The target is the integron-associated effector binding protein domain-containing protein from Alteromonadales.

Target sequence: MEVKSINLRSSTADCKEQPTVEWSNFDLSVRFKNWMNEDVQLNFFDVPHFKFLSSDESTVSNLSDDQVYEVQSSDLLENLIQCDEIAAEEGFKHWFIGFNEIGSFIEVVFRSFTEK

Starting minibinder sequence: DLRITFYFKKKGDKKNPLVEVYLTRKKLKGKTLIILTIKFPNFIIIIYYFDGKIEIYIYFFKKN

In silico complex, binder last:
Amino acid sequence: MEVKSINLRSSTADCKEQPTVEWSNFDLSVRFKNWMNEDVQLNFFDVPHFKFLSSDESTVSNLSDDQVYEVQSSDLLENLIQCDEIAAEEGFKHWFIGFNEIGSFIEVVFRSFTEK
Amino acid sequence: DLRITFYFKKKGDKKNPLVEVYLTRKKLKGKTLIILTIKFPNFIIIIYYFDGKIEIYIYFFKKN
Repeated sequence: MEVKSINLRSSTADCKEQPTVEWSNFDLSVRFKNWMNEDVQLNFFDVPHFKFLSSDESTVSNLSDDQVYEVQSSDLLENLIQCDEIAAEEGFKHWFIGFNEIGSFIEVVFRSFTEK
Repeated sequence: DLRITFYFKKKGDKKNPLVEVYLTRKKLKGKTLIILTIKFPNFIIIIYYFDGKIEIYIYFFKKN
């Protein structure tokens, strides 16, 4: 699986608490405190699929200090297109968001995104 | 409206159990079906939301 790093204004590095994940009206909100104890909210819009893994078992892979990745040539996106859940021209993206210090990650498919 | 919030907090030095949450949206009969699966170590909760109705199924794992 090929991924590229996404540079967000906020970092998920050194987060000490699990994020709060809320799904409502087809949107996903991820709230957490960053390494400077500042509140961060990531908002993903038009979400047909997400996965949230919450575990205290450390992941054996460190995805990197960037901790947000976009999947290139996503098999998941292609499957959603083939199942007519999304259209190829709608510009859906497939991201992984790692909270490696606490052993959690989020996988999300979405059309647009804001960072607050 | 279906609104679901996941919140996990450590208590002392105890670790959280492994929890996997999957949400998938599907189109069914011109309407939206939402399937939410929450996997705990000993049981699974499956929630279907369709046409304003919620159905919840809970499956427990058997001991061997």

Every structure described here, and every gain, loss or tie in binding, is a computational estimate rather than a measurement.

Does T5K make the starting binder a weaker predicted binder of the target? Not weaker; stronger, in fact. On the binder's first strand, threonine hydrogen-bonds to the target's E22. Lysine gives up that bond but lies against both T20 and E22. Its longer reach and positive charge beside a glutamate may outweigh its closeness to the target's positive R31. Elsewhere, binder R25 trades a salt bridge with target D46 for a hydrogen bond to the backbone of E85. This design becomes the template, the best so far, on which new substitutions are made and judged.

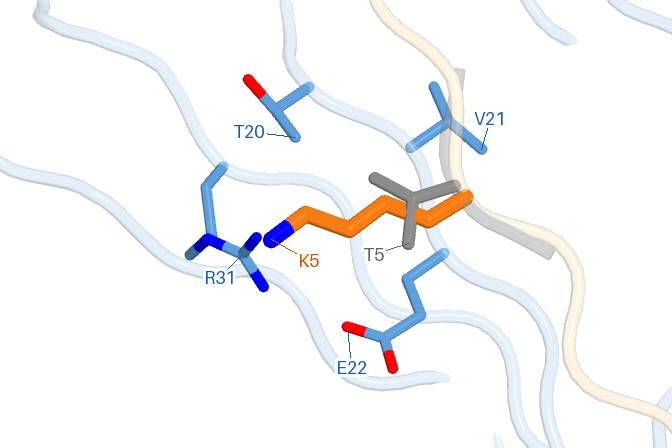
T5K, with the old side chain in gray, the new one in orange, and target residues T20, V21, E22 and R31 in blue. Throughout, dashed lines are the polar contacts of just the one model drawn; the description keeps to bonds found in a majority of the models.

Is the K9Y/R25K variant a weaker or stronger partner for the target? Weaker, the prediction suggests. Loop position 9 only grazes the target's Q18 with either side chain. On the second strand, K25 keeps arginine's contacts with target F26 and P48 but loses the salt bridge and hydrogen bond to E85. Arginine's longer, forked side chain probably suits that spot better, though the paired substitutions prevent assigning blame.

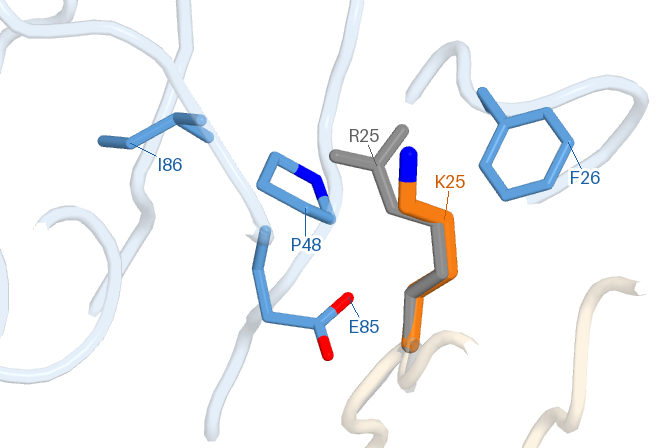
R25K beside target residues F26, P48, E85 and I86.

Does F8Y render the binder less effective at binding the target? Yes, it is predicted to be far less effective. In the template, the binder's loop residue F8 rests against target F52. With tyrosine, the complex cannot be modelled reliably, so there are no new contacts to compare. The added hydroxyl may be unwelcome beside this nonpolar surface.

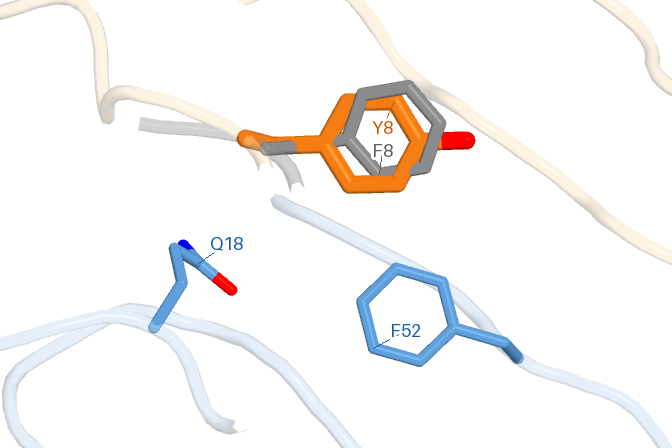
F8Y with target residues Q18 and F52.

Is L2F/Y22E a gain-of-affinity pair of substitutions? Yes, predicted affinity improves. Binder L2 leans on target W23, whereas F2 only skims that area. On the second strand, replacing Y22 removes a hydrogen bond to target K51, but the glutamate sits against both H49 and K51, where a negative charge is plausibly welcome. New hydrogen bonds also link binder R3 to target S24, and binder N16 to target Q18 and the I102 backbone. Neither substitution can be credited alone, and both join T5K in the template.

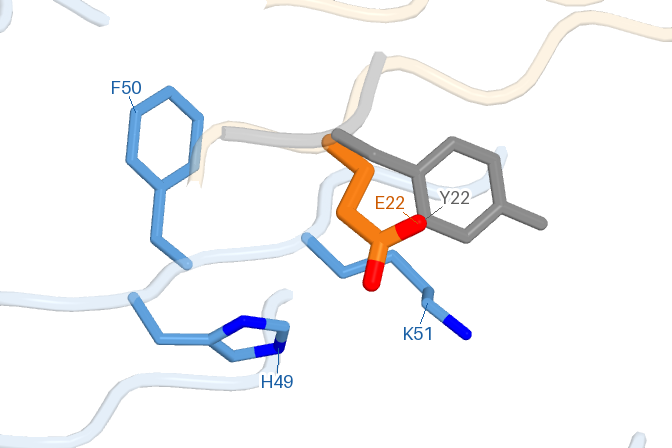
Y22E alongside target residues H49, F50 and K51.

Might F6Y/F8M make this a weaker binder? Yes, a weaker one in the prediction. Y6 retains the backbone bond to target V21 and the contact with F52, but no longer nestles against V21 or F50. Binder M8 leaves target F52 for a patch including P19, V21, F99, I102 and I106, while binder N16 loses its hydrogen bonds to Q18 and I102. Methionine's new contacts apparently do not repay what the pair gives up.

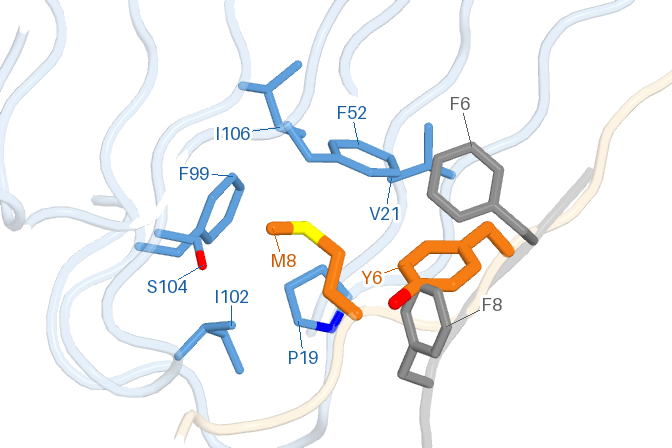
F6Y/F8M, with the old binder overlaid on the new pose, near target residues P19, V21, F52, F99, I102 and I106.

Is F8Y, made on the updated template, going to bind the target worse? Yes, it is expected to bind worse. This time there is a structure to read: Y8 lies against target Q18 instead of F52. The binder also loses the hydrogen bonds from its N16 to target Q18 and from its P17 to target S54. The shift fits the idea that a hydroxyl draws the ring away from a useful aromatic contact.

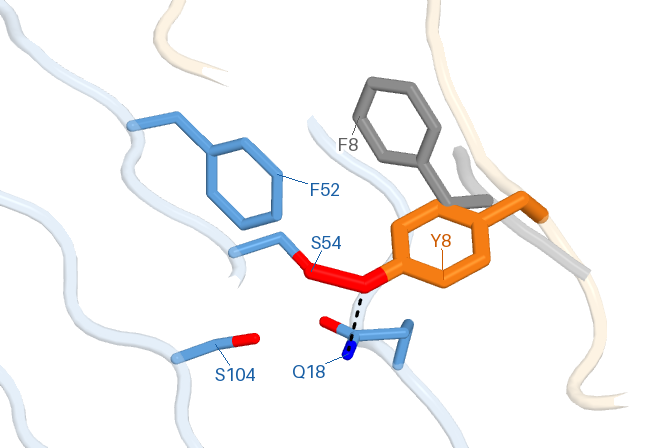
F8Y among target residues Q18, F52, S54 and S104.

Is binding to the target lower or higher after P17N/L18I? Neither; computed binding is essentially the same. This binder loop gives up its backbone hydrogen bond to target S54 and its contact with S55. Meanwhile, binder F8 gains a backbone bond to target P19 and a contact with V21. Gains and losses around the interface seem to cancel, and the template stays as it is.

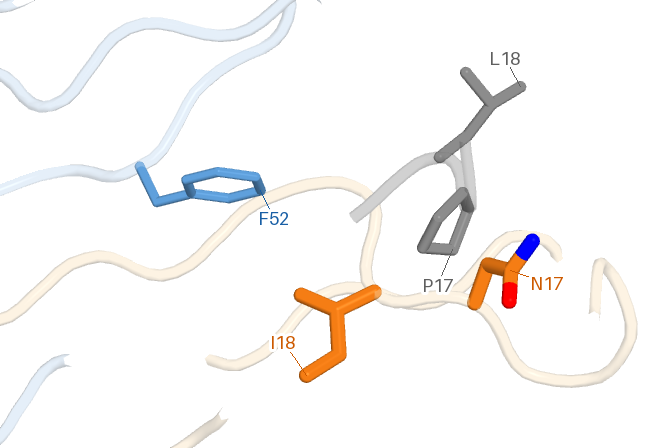
P17N/L18I near target F52, with the old binder overlaid on the new pose.

Is the R3W variant a weaker or stronger partner? Weaker, according to the model. Tryptophan still touches target S24 but does not reproduce arginine's hydrogen bond to it, and the nearby binder K5 slips away from target T20. A bulky aromatic ring may fit poorly at this polar spot just before the first strand.

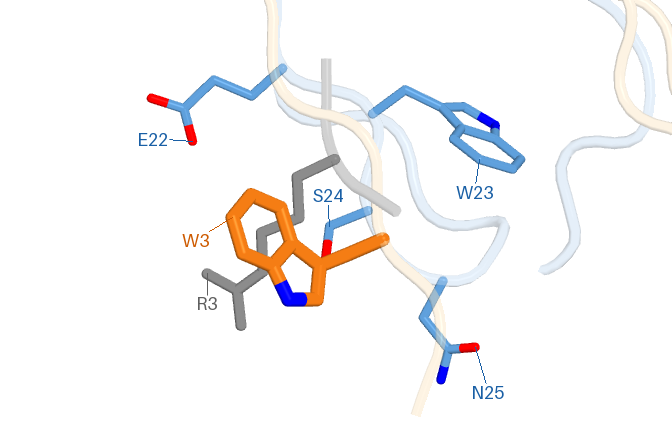
R3W next to target residues E22, W23, S24 and N25.

Does P17K leave the binder less effective at binding? No, it is predicted to be about equally effective. Lysine finds no lasting partner on the target, and the loop's backbone bond to target S54 disappears, as do binder N16's bonds to Q18 and I102. Once again binder F8 picks up a backbone bond to target P19, which may compensate. The template keeps its proline.

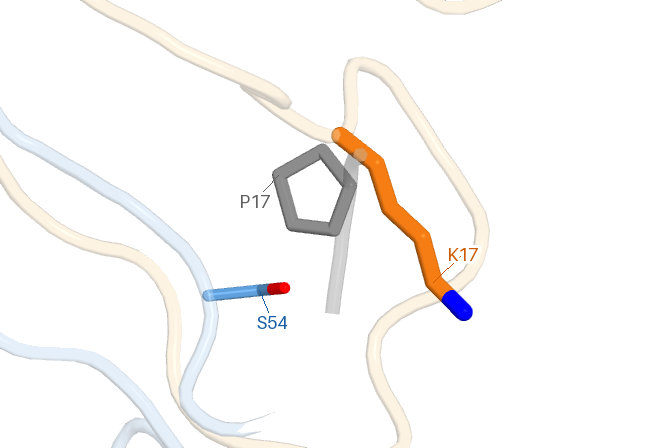
P17K with target residue S54.

Is N16Q a gain-of-affinity substitution? No, it reduces predicted affinity. The binder's asparagine hydrogen-bonds to target Q18 and the backbone of I102, while glutamine merely brushes them. The amide is the same but sits one carbon farther out, which suggests a problem of geometry. The lost bonds may not be the whole story, since P17K sheds them at no net cost.

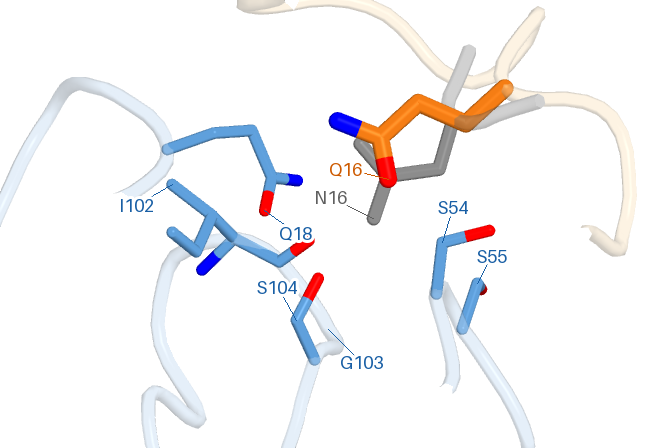
N16Q surrounded by target residues Q18, S54, S55, I102, G103 and S104.

Would F6W weaken the binder's hold on the target? Yes, the modelled hold is weaker. Tryptophan keeps the backbone bond to target V21 and meets the same nonpolar trio of V21, F50 and F52, so its own contacts do not explain the result. The larger ring may disturb its surroundings: binder Y7 leaves target T20, and binder N16 loses its bonds to Q18 and I102.

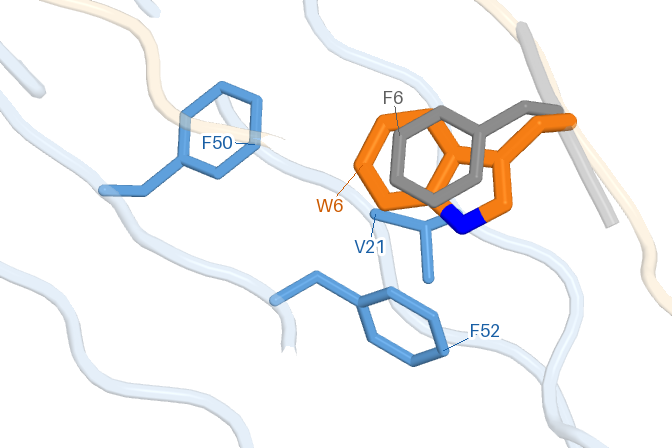
F6W against target residues V21, F50 and F52.

Is the L23F variant going to bind worse? Yes, far worse by prediction. On the binder's second strand, L23 fits against target W23 and F50 while its backbone pairs with that of F50. Phenylalanine yields no trustworthy bound structure. A reasonable inference is that its rigid ring is too large for the space beside these aromatic residues and disrupts the strand pairing.

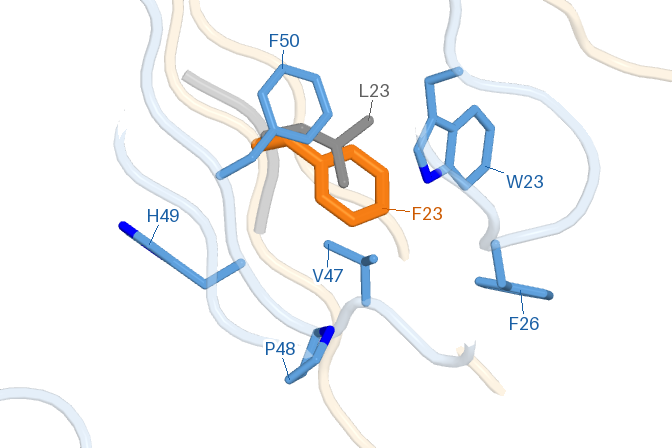
L23F amid target residues W23, F26, V47, P48, H49 and F50.

Is binding lower or higher after F2M/K15T? Lower, as computed. Binder M2 makes the same glancing contacts as phenylalanine with target W23, S24 and N25, and T15 loses lysine's faint touch on target D56. Next door, binder N16 and P17 lose hydrogen bonds to the target. That could reflect an unsettled loop, but the effects of the two substitutions cannot be separated.

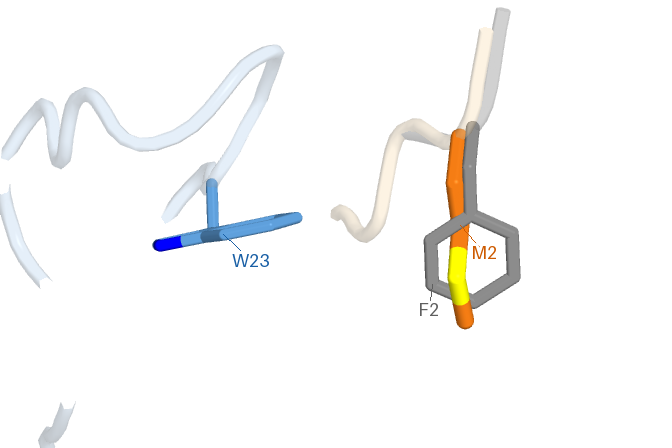
F2M beside target residue W23.

Is the R3A variant a weaker or stronger partner for the target? Apparently neither, going by the prediction. Alanine stays in contact with target S24 without the hydrogen bond, and binder I4 gains a contact with target F50. Since that bond seems dispensable, the trouble with R3W more likely comes from tryptophan's bulk than from losing arginine. The template retains R3.

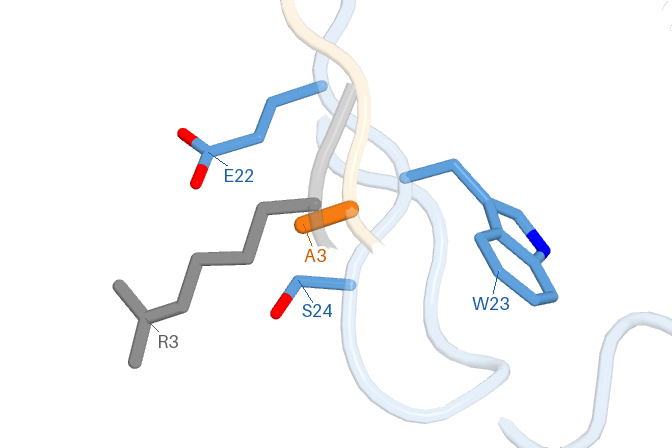
R3A near target residues E22, W23 and S24.

Does Y7S/L23T make the binder less effective? Yes, its predicted binding is weaker. Binder S7 stays against target T20 and adds a hydrogen bond to the P19 backbone. Binder T23 keeps leucine's partners, target W23 and F50, so the contacts at these positions offer little explanation. A smaller, polar threonine may cover those rings less well, although this design does not isolate it.

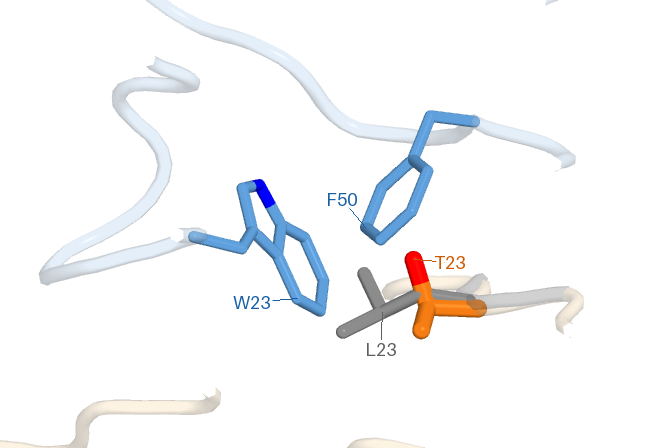
L23T with target residues W23 and F50.

Does I4M bring a gain in affinity? No, computed affinity drops. Either residue forms the backbone hydrogen bond to target W23, but with methionine, binder F6 loses touch with target F52 and binder N16 lets go of Q18 and I102. Isoleucine branches close to the backbone, a shape that favors strands, so it may hold the first strand in place better than flexible methionine.

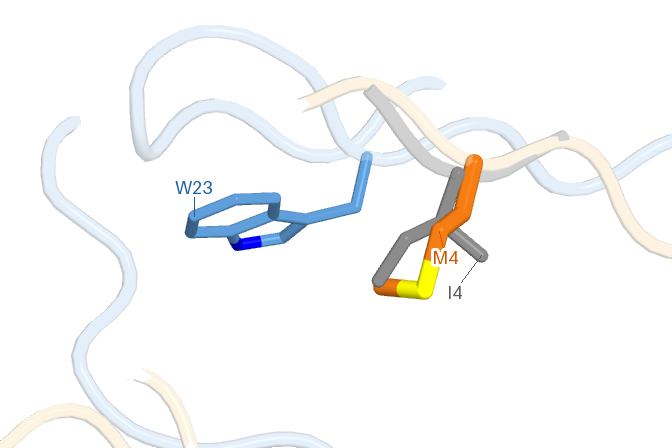
I4M next to target residue W23.

Is binding to the target lower or higher after K26T? Lower, the model indicates. On the binder's second strand, K26 lies along target E85, which the shorter threonine hardly reaches. No other contacts change. Lysine's length and its positive charge near the glutamate probably both contribute, even without a direct salt bridge.

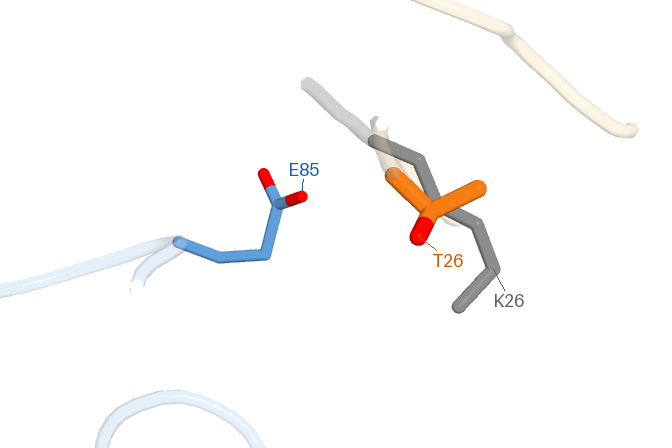
K26T beside target residue E85.

Is the Y7K variant going to bind the target worse? No, it is expected to bind better. In the loop after the binder's first strand, tyrosine rests on target T20. Lysine instead forms a salt bridge with target E17 and lies against Q18, while binder I4 settles onto target W23 and F50. Reaching an acidic partner with a long, positive side chain is a likely source of the gain, and Y7K joins the template.

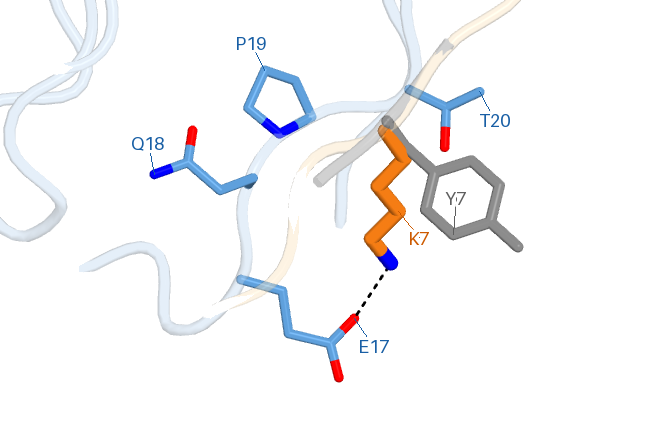
Y7K with target residues E17, Q18, P19 and T20.

The best design overall carries L2F/T5K/Y7K/Y22E. Its interface is modelled with confidence, and it is predicted to bind far better than the starting design.

Final sequence: DFRIKFKFKKKGDKKNPLVEVELTRKKLKGKTLIILTIKFPNFIIIIYYFDGKIEIYIYFFKKN

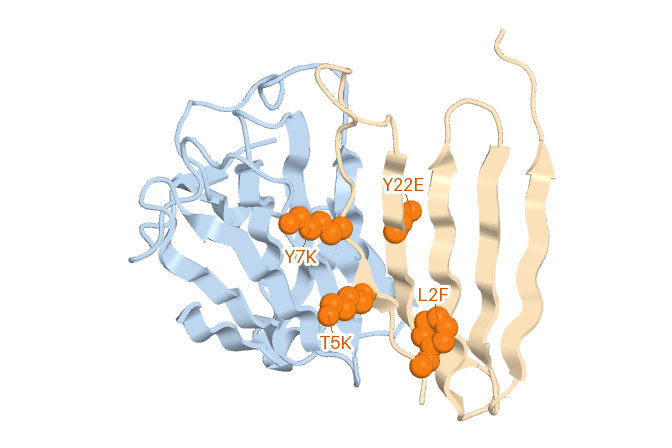
The whole final complex, with the target in pale blue, the binder in pale orange, and side chains that differ from the start as orange spheres.

For this target, the predictions favor a binder that pairs two strands with the target's own. Binder I4 and F6 make backbone bonds to target W23 and V21, while binder V19, V21, L23 and R25 do so with target S54, F52, F50 and P48. The nonpolar side chains along this framework appear to need a close fit: branched isoleucine at 4, phenylalanine at 6 and 8, and leucine at 23, together covering the target's V21, W23, F50 and F52.

Around that core, the predictions favor charges that complement the target. These are lysine at 5 near target E22, lysine at 7 for target E17, and lysine at 26 beside target E85. Arginine at 25, near target D46 and E85, and glutamate at 22, by target H49 and K51, fit the same pattern, though each is tested only alongside another substitution. Binder position 16 does better with asparagine than glutamine, whereas 3 tolerates alanine and 17 tolerates lysine.

The changes to avoid, as modelled, are larger rings at binder positions 6 and 23, tyrosine at 8, tryptophan at 3, methionine at 4 and a short, uncharged threonine at 26. The designs that fare best leave the nonpolar core intact and match the target's charges around its edge.